Editing an antibody against a Gryllotalpicola oxidoreductase

The starting design is an antibody Fv whose heavy chain (HC) and light chain (LC) sit across two helical stretches and the neighbouring loops of an SDR family NAD(P)-dependent oxidoreductase from Gryllotalpicola. Every structure and effect described here comes from computer prediction, with nothing measured.

Target sequence, possibly a single domain: MRVALVTGVTSRLRPGFAQARELGKQGYHVIIGSSERGSAELLSAELRAEGLSATPMRLDLGDTAGYTEIAAEVHRRFGRLDALVIEDGRHVKALRAALSPLLDAVPVA

Starting design: VH: EVQLQQSGAELVKPGASVKLSCTASGFTFTDYLIHWVKQRPEQGLEWIGRINPANGDTKYDPKFQGKATITADTSSNSAYLQLSSLTSEDTAVYYCSRVDGKLGMDYWGQGTLVTVSA VL: DIQMTQSPSSLSASLGGKVTITCKASQDMGKFVAWYQHKPGKGPRLLIHYAKNLAPGIPSRFSGSGSGRDYSFSISNLEPEDIATYYCLQFGRTSTFGGGTKLEIK

A model of the two together, with the target as the first chain:
Amino acid sequence: MRVALVTGVTSRLRPGFAQARELGKQGYHVIIGSSERGSAELLSAELRAEGLSATPMRLDLGDTAGYTEIAAEVHRRFGRLDALVIEDGRHVKALRAALSPLLDAVPVA
Amino acid sequence: EVQLQQSGAELVKPGASVKLSCTASGFTFTDYLIHWVKQRPEQGLEWIGRINPANGDTKYDPKFQGKATITADTSSNSAYLQLSSLTSEDTAVYYCSRVDGKLGMDYWGQGTLVTVSA
Amino acid sequence: DIQMTQSPSSLSASLGGKVTITCKASQDMGKFVAWYQHKPGKGPRLLIHYAKNLAPGIPSRFSGSGSGRDYSFSISNLEPEDIATYYCLQFGRTSTFGGGTKLEIK
């Protein structure tokens, strides 16, 4: 099962929530990343009530020191990451770097 | 206490198949990936593949595509490695292990010796 | 697929000495690299995780370092029980062991 991490999902009004729902409908397991644990839990439960595969994750994009723990958790539970949706471009490079071992993009020739 | 208990040694004929088991205890089986590793003295350690027991998602090293099939049964907390079309090159010790996201393969089974002999 | 180029393939050193083993990954591993000790008749033993962190119960004479694609592992104050084969491991979407380093103590 493909796995997607969607960040910045602090309310159902965030573009990330609609994106998470769409990825779920495409067959992804969707990790709902929010700086607020409560909103991650609530919004992932909403997607599960719709029959979609979703789990919550507390993720503060401003806490770059915490990216290792995010990567370790995605690694432990899923061992893969197939899509990464970041609403705020300021953190794309740092978070993608921490997740790079899970992103199996291009085969080595 | 995390434990991975593997099935006993196997003596099998070339061309046959074998199914090895790895039973987990002391942790939530569906929260961790289970990996299989082949060990031959002269070839070192070779990663075979892994499974996510929660959903059956698998990934294999290309060298073991078509040779190995990894499955899991959540009702028995067990992962399985099936090896097909056995040859002498399949004679090895096979380990299962658990992967922690930071620690890597932190707990290992005791290993199962498979001997392929005519 | 990810390759782990480990060197040297074997080495010999004196008791009390120090050895260093390296692994070069074919891509950035984000420090998801571990080091294992393997002795005949036993399962592999985790020594170092996340490139530099000692596993529980491992003496501080074992050390690791590195980032990106380049990783190193060292044993100082070598003891007879350190005779083993050592492996690096990348772990992520797939896992890949290095070719191993047989350590002998003379």
């Amino acid at each position: 099962m493909r796995v997607a991490l969607v960040t910045g999902v602090t309310s159902r009004l965030r573009p990330g929530f609609a994106q998470a729902r769409e990825l779920g409908k495409q067959g992804y397991h969707v990790i709902i990343g929010s700086s607020e644990r409560g909103s991650a839990e609530l919004l992932s439960a909403e997607l599960r009530a719709e029959g979609l595969s979703a789990t919550p994750m507390r993720l503060d994009l401003g806490d770059t020191a915490g990216y290792t723990e995010i990567a370790a958790e995605v690694h432990r539970r899923f061992g893969r990451l197939d899509a990464l949706v970041i609403e705020d471009g300021r953190h794309v490079k740092a978070l993608r770097a921490a997740l790079s071992p899970l992103l199996d993009a291009v085969p080595v020739a | 206490e995390v434990q991975l208990q593997q099935s006993g040694a196997e003596l099998v004929k070339p061309g046959a198949s074998v199914k090895l088991s790895c039973t987990a205890s002391g942790f939530t089986f569906t929260d961790y990936l289970i990996h299989w590793v082949k060990q031959r003295p002269e070839q070192g350690l070779e990663w075979i593949g892994r499974i996510n027991p929660a959903n059956g998602d698998t990934k294999y090293d290309p060298k073991f595509q078509g040779k190995a099939t990894i499955t899991a049964d959540t009702s028995s907390n067990s992962a399985y490695l099936q090896l097909s079309s056995l040859t002498s090159e399949d004679t090895a010790v096979y380990y299962c292990s658990r992967v922690d996201g930071k620690l890597g393969m932190d707990y290992w089974g005791q290993g199962t010796l498979v001997t392929v002999s005519a | 697929d990810i390759q782990m180029t480990q060197s040297p393939s074997s080495l010999s050193a004196s008791l009390g000495g120090k050895v260093t083993i390296t692994c070069k990954a074919s891509q950035d591993m984000g420090k998801f690299v571990a080091w294992y000790q393997h002795k005949p008749g036993k399962g592999p033993r985790l020594l170092i995780h996340y490139a530099k962190n000692l596993a529980p119960g491992i003496p501080s004479r074992f050390s690791g370092s590195g980032s990106g694609r380049d990783y190193s592992f060292s044993i100082s104050n070598l003891e007879p029980e350190d005779i083993a084969t050592y492996y690096c491991l990348q772990f992520g979407r797939t896992s890949t062991f290095g070719g191993g380093t047989k350590l002998e103590i003379k």

Numbering runs sequentially along each chain, and residues without an HC or LC label belong to the target. HC D31, Y32, L33 and N52 meet the target's R76 to F78, while HC D57 reaches M1 and R80. LC Y50, F32 and F91 lie along the helix carrying T68, A71 and H75. LC R93 ties the loop containing D82 to the stretch around P101. This design is the current lead until a mutant improves on it.

The first mutant changes L to G at HC position 33 and G to L at LC position 92. Together, the edits greatly decrease predicted affinity, and no reliable binding pose emerges. HC L33 normally rests against the target's F78, a hydrophobic contact glycine cannot supply. LC G92 grazes H75, G79, P101 and L102, where leucine may not fit. Either edit could be responsible.

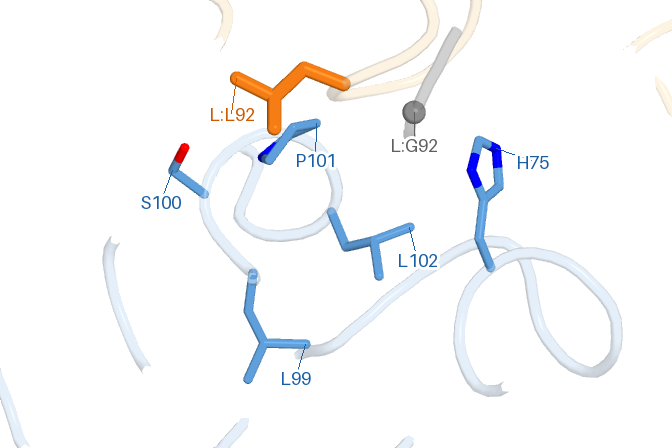
LC G92L, laid onto the earlier pose near the target's H75, P101 and L102, with the old side chain gray, the new one orange and target residues blue. Here and below, any dashes link polar atoms that lie close in one sampled model; the text follows the consensus of the predictions, so the two can differ.

The variant with F to V at LC position 32 is predicted to bind far less avidly than the current lead. Phenylalanine spans the target's A71 and P101, whereas valine reaches only P101. LC R93 gains a salt bridge to D104, evidently too little to compensate. The position seems to need a side chain big enough to touch both helices.

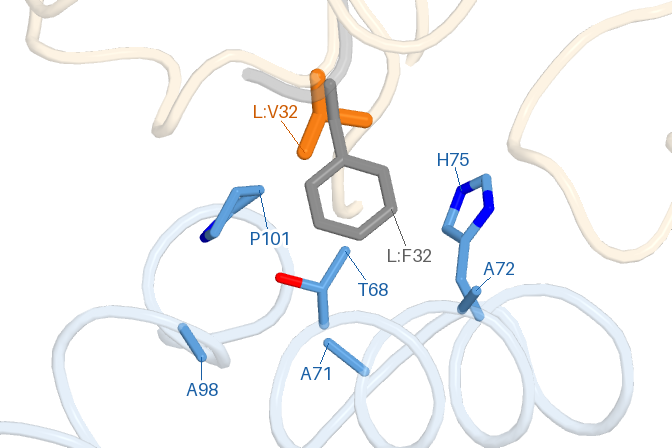
LC F32V with the target's A71, H75 and P101.

A mutant with V to D at HC position 99 and F to P at LC position 91 is expected to bind much less tightly than the current lead. The model cannot place it with confidence. HC V99 sits at the edge of the target's H75 and R76, and LC F91 lies against H75. Aspartate may bury a charge, while proline removes the aromatic ring and constrains the backbone, but their effects cannot be separated.

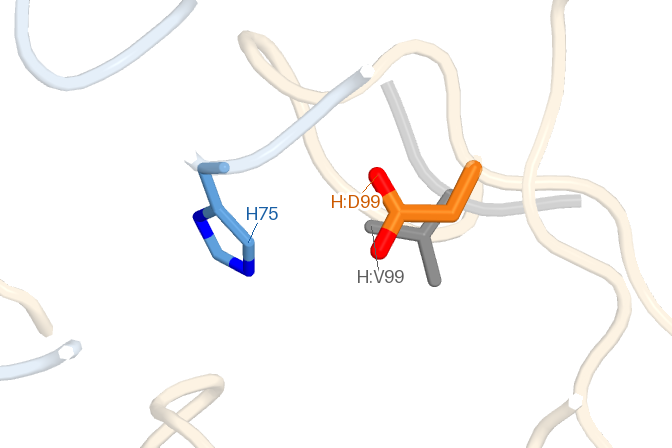
HC V99D, laid onto the earlier pose beside the target's H75.

Changing G to Q at HC position 101 sharply decreases predicted affinity. The glycine just brushes the target's A72, H75 and R76, and with glutamine there is no dependable pose. There may be no room for a side chain so near the helix, or the loop may need glycine's flexibility.

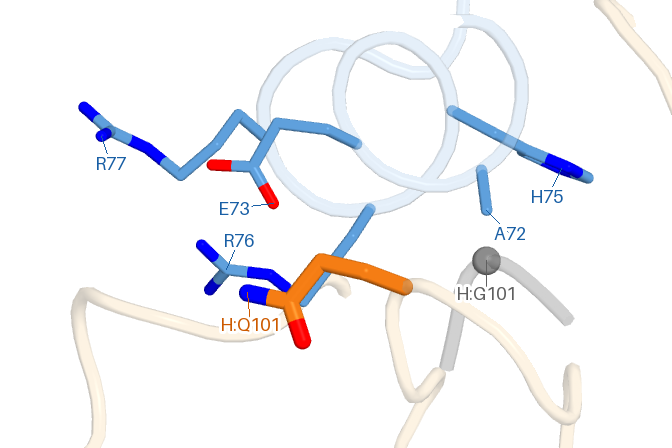
HC G101Q, laid onto the earlier pose near the target's A72, H75 and R76.

With L to S at HC position 33 and D to W at HC position 57, the antibody is predicted to bind far less avidly than the current lead. Its placement is again uncertain. Serine offers little to the target's F78, and tryptophan cannot reproduce the salt bridge from HC D57 to R80, or necessarily the aspartate's hydrogen bond to the M1 backbone. Both edits are plausible causes.

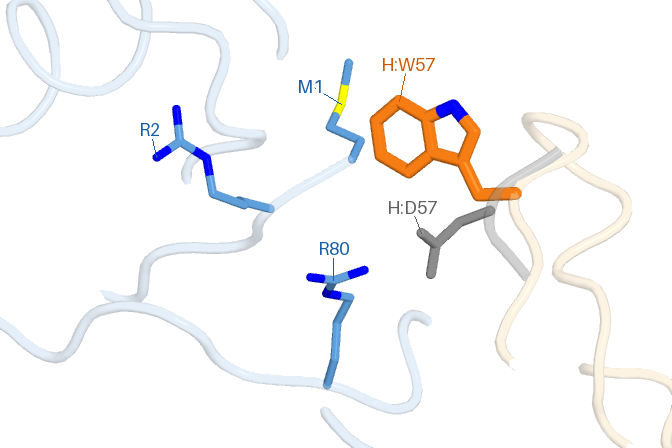
HC D57W, laid onto the earlier pose near the target's M1, R2 and R80.

Pairing L to K at HC position 33 with R to H at LC position 93 is expected to loosen binding greatly, and gives no trustworthy pose. Lysine puts a charge where leucine meets the target's F78. LC R93 lies against R80, L102 and D104, hydrogen bonds to the L81 and P101 backbones, and forms a salt bridge with D82. Shorter, mostly neutral histidine probably cannot maintain that network, though the pairing leaves the blame unsettled.

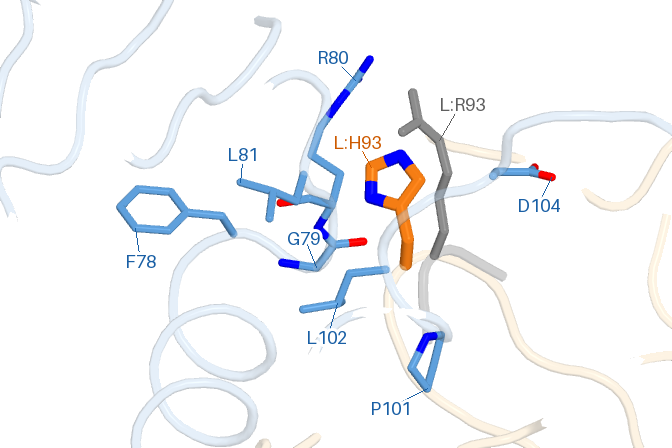
LC R93H, laid onto the earlier pose among the target's R80, L81, L102 and D104.

Changing Y to W at HC position 32 leaves predicted affinity essentially unaltered. Both rings rest on the target's R76, as aromatic faces often do on arginine. A salt bridge from LC R93 to D104 also appears, without evident benefit. The current lead keeps tyrosine.

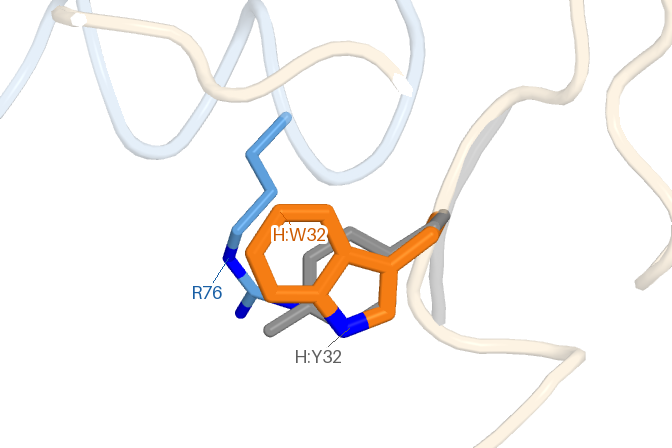
HC Y32W with the target's R76.

The variant with N to D at HC position 55 is predicted to bind more avidly than the current lead. Asparagine only skims the target's M1, while aspartate hydrogen bonds to its backbone. A carboxylate is a strong acceptor and probably suits this positively charged corner. This mutant becomes the current lead.

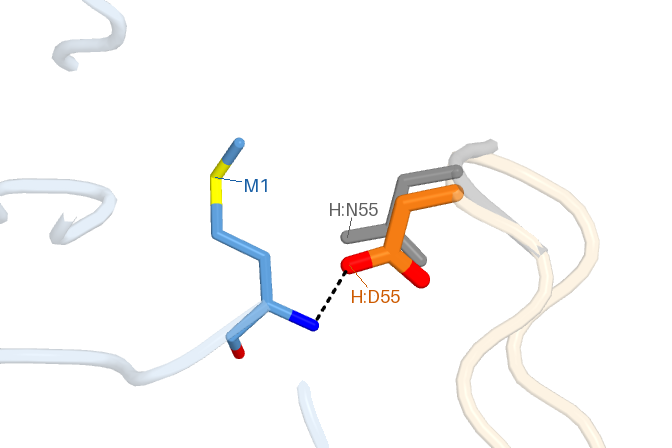
HC N55D with the target's M1.

A mutant with G to N at LC position 30 and F to Y at LC position 91 is expected to bind about as well as the current lead. Where glycine hardly meets the target's P101, asparagine rests on it and hydrogen bonds to the A98 backbone. LC Y91 keeps the ring contact with H75 and adds a hydrogen bond to it through its own backbone. The extra contacts bring no net gain, and this mutant is set aside.

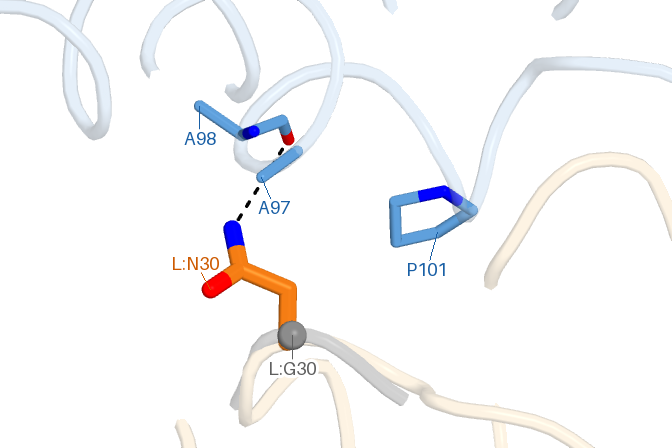
LC G30N with the target's A97, A98 and P101.

Changing F to W at LC position 32 along with F to T at LC position 91 steeply decreases predicted affinity. No convincing pose remains. The original rings cover the target's A71, P101 and H75. Threonine may leave H75 without a partner, or tryptophan may crowd its surroundings; this mutant alone cannot say which.

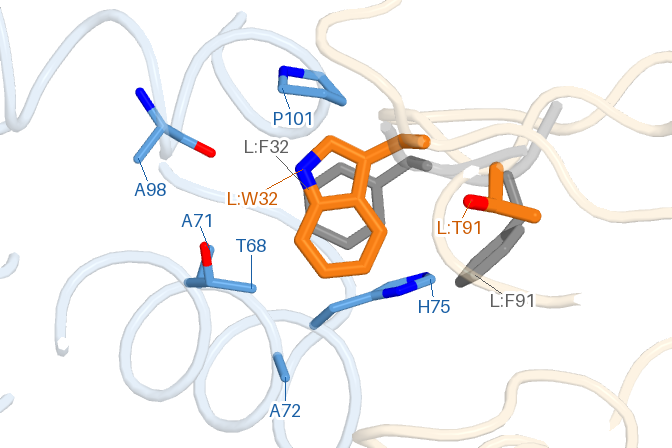
LC F32W and F91T, laid onto the earlier pose near the target's A71, H75 and P101.

The mutant combining G to N at LC position 30 and F to W at LC position 32 is predicted to bind more avidly than the current lead. Asparagine now hydrogen bonds to the target's A97 backbone, and tryptophan keeps A71 and P101 while adding A72. Neither is tried alone, so they share the credit and both enter the current lead. Since tryptophan can fit here, threonine at LC position 91 looks the likelier problem in the previous mutant.

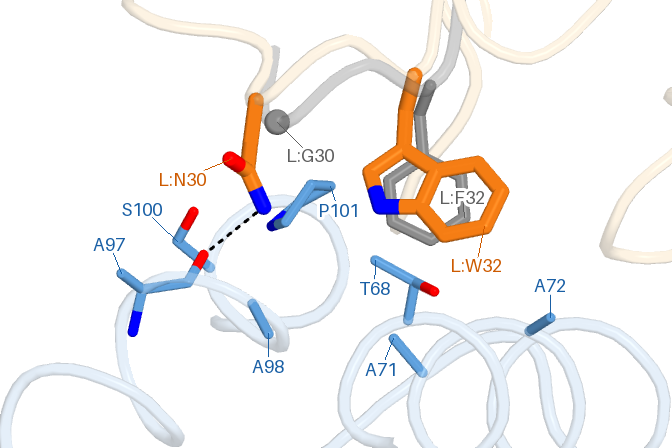
LC F32W and G30N with the target's A71, A72, A97 and P101.

The mutant with D to I at HC position 57 is expected to bind much less tightly than the current lead. Isoleucine gives up the hydrogen bond to the target's M1 and the salt bridge to R80, retaining only faint contact with each. HC R50 picks up contacts with G79, including a backbone hydrogen bond, but these do not make up the loss. The acid appears central to holding this corner.

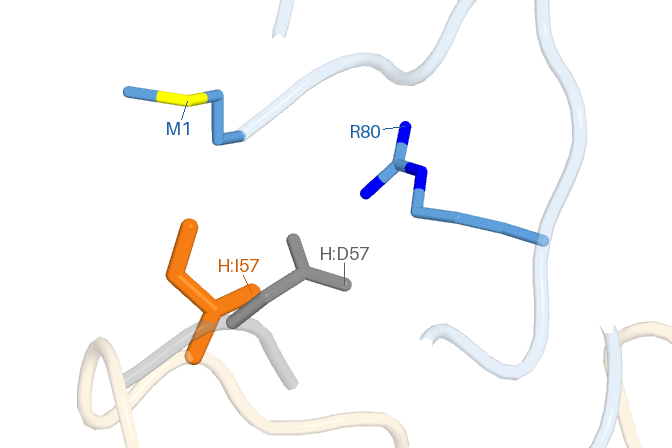
HC D57I with the target's M1 and R80.

Changing R to G at HC position 50 decreases predicted affinity. Arginine sits near the like charge of the target's R80, and glycine makes no lasting contact. The interface also shifts: HC L33 and K59 gain contacts with G79, LC W32 trades A71 for T68, and HC D57 loses its hydrogen bond to M1. The arginine may help position its neighbours, outweighing any repulsion, and it stays.

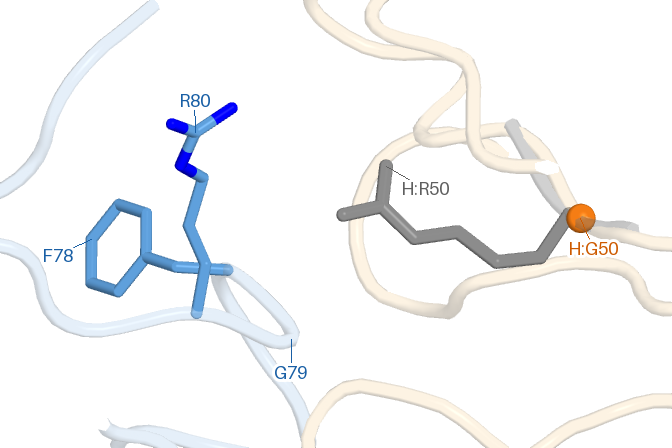
HC R50G with the target's F78, G79 and R80.

The variant with M to R at LC position 29 is predicted to bind more avidly than the current lead. Both side chains make only glancing contact with the target's P101, so the contacts do not explain the gain. The edit joins the current lead.

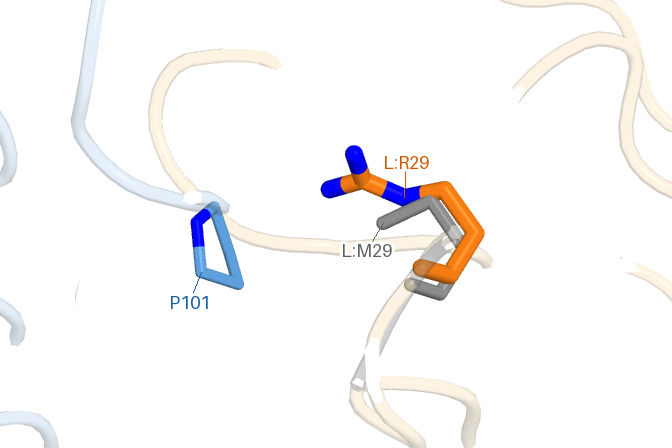
LC M29R with the target's P101.

With Q to H at LC position 27, the antibody is expected to bind about as well as the current lead. Glutamine grazes the target's A105 and V106, while histidine settles against P107. This peripheral contact seems to matter little, and glutamine is kept.

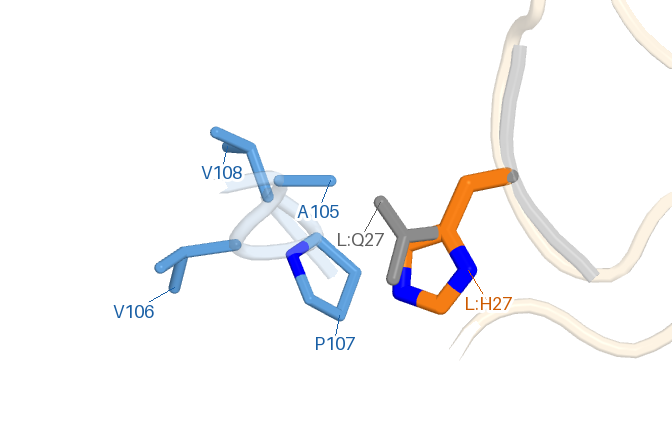
LC Q27H with the target's A105, V106 and P107.

The best design overall carries HC N55D and LC M29R, G30N and F32W. It has a confidently modelled interface and is predicted to bind far better than the start.

Final design: VH: EVQLQQSGAELVKPGASVKLSCTASGFTFTDYLIHWVKQRPEQGLEWIGRINPADGDTKYDPKFQGKATITADTSSNSAYLQLSSLTSEDTAVYYCSRVDGKLGMDYWGQGTLVTVSA VL: DIQMTQSPSSLSASLGGKVTITCKASQDRNKWVAWYQHKPGKGPRLLIHYAKNLAPGIPSRFSGSGSGRDYSFSISNLEPEDIATYYCLQFGRTSTFGGGTKLEIK

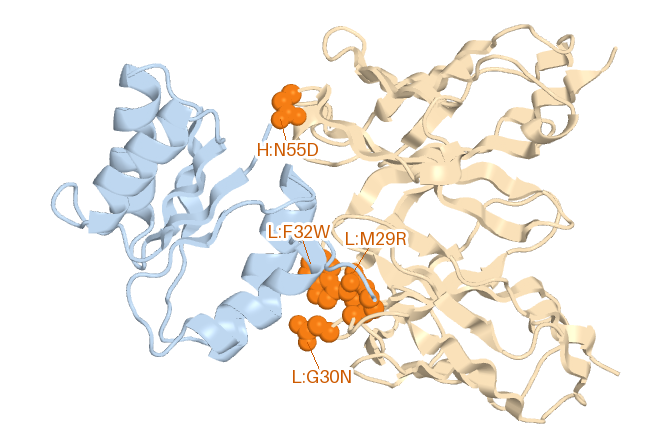
The final complex, with the target pale blue, the binder pale orange and side chains that differ from the start as orange spheres.

The predictions favor acids at HC positions 55 and 57, facing the target's M1 and R80, and aromatic rings along its helices. That means a large ring at LC position 32 spanning A71 and P101, ideally tryptophan paired with LC N30, phenylalanine or perhaps tyrosine at LC position 91 against H75, and tyrosine or tryptophan at HC position 32 on R76. They also favor arginine at LC position 29, for unclear reasons.

LC R93, with its network around D82 and D104, and HC L33 on F78 look worth keeping, as does LC G92, although each is only changed alongside another edit. The clearest things to avoid, by these predictions, are shrinking LC position 32, making HC position 57 hydrophobic, putting a long side chain at HC position 101, and stripping HC R50 back to glycine just because it sits near a like charge.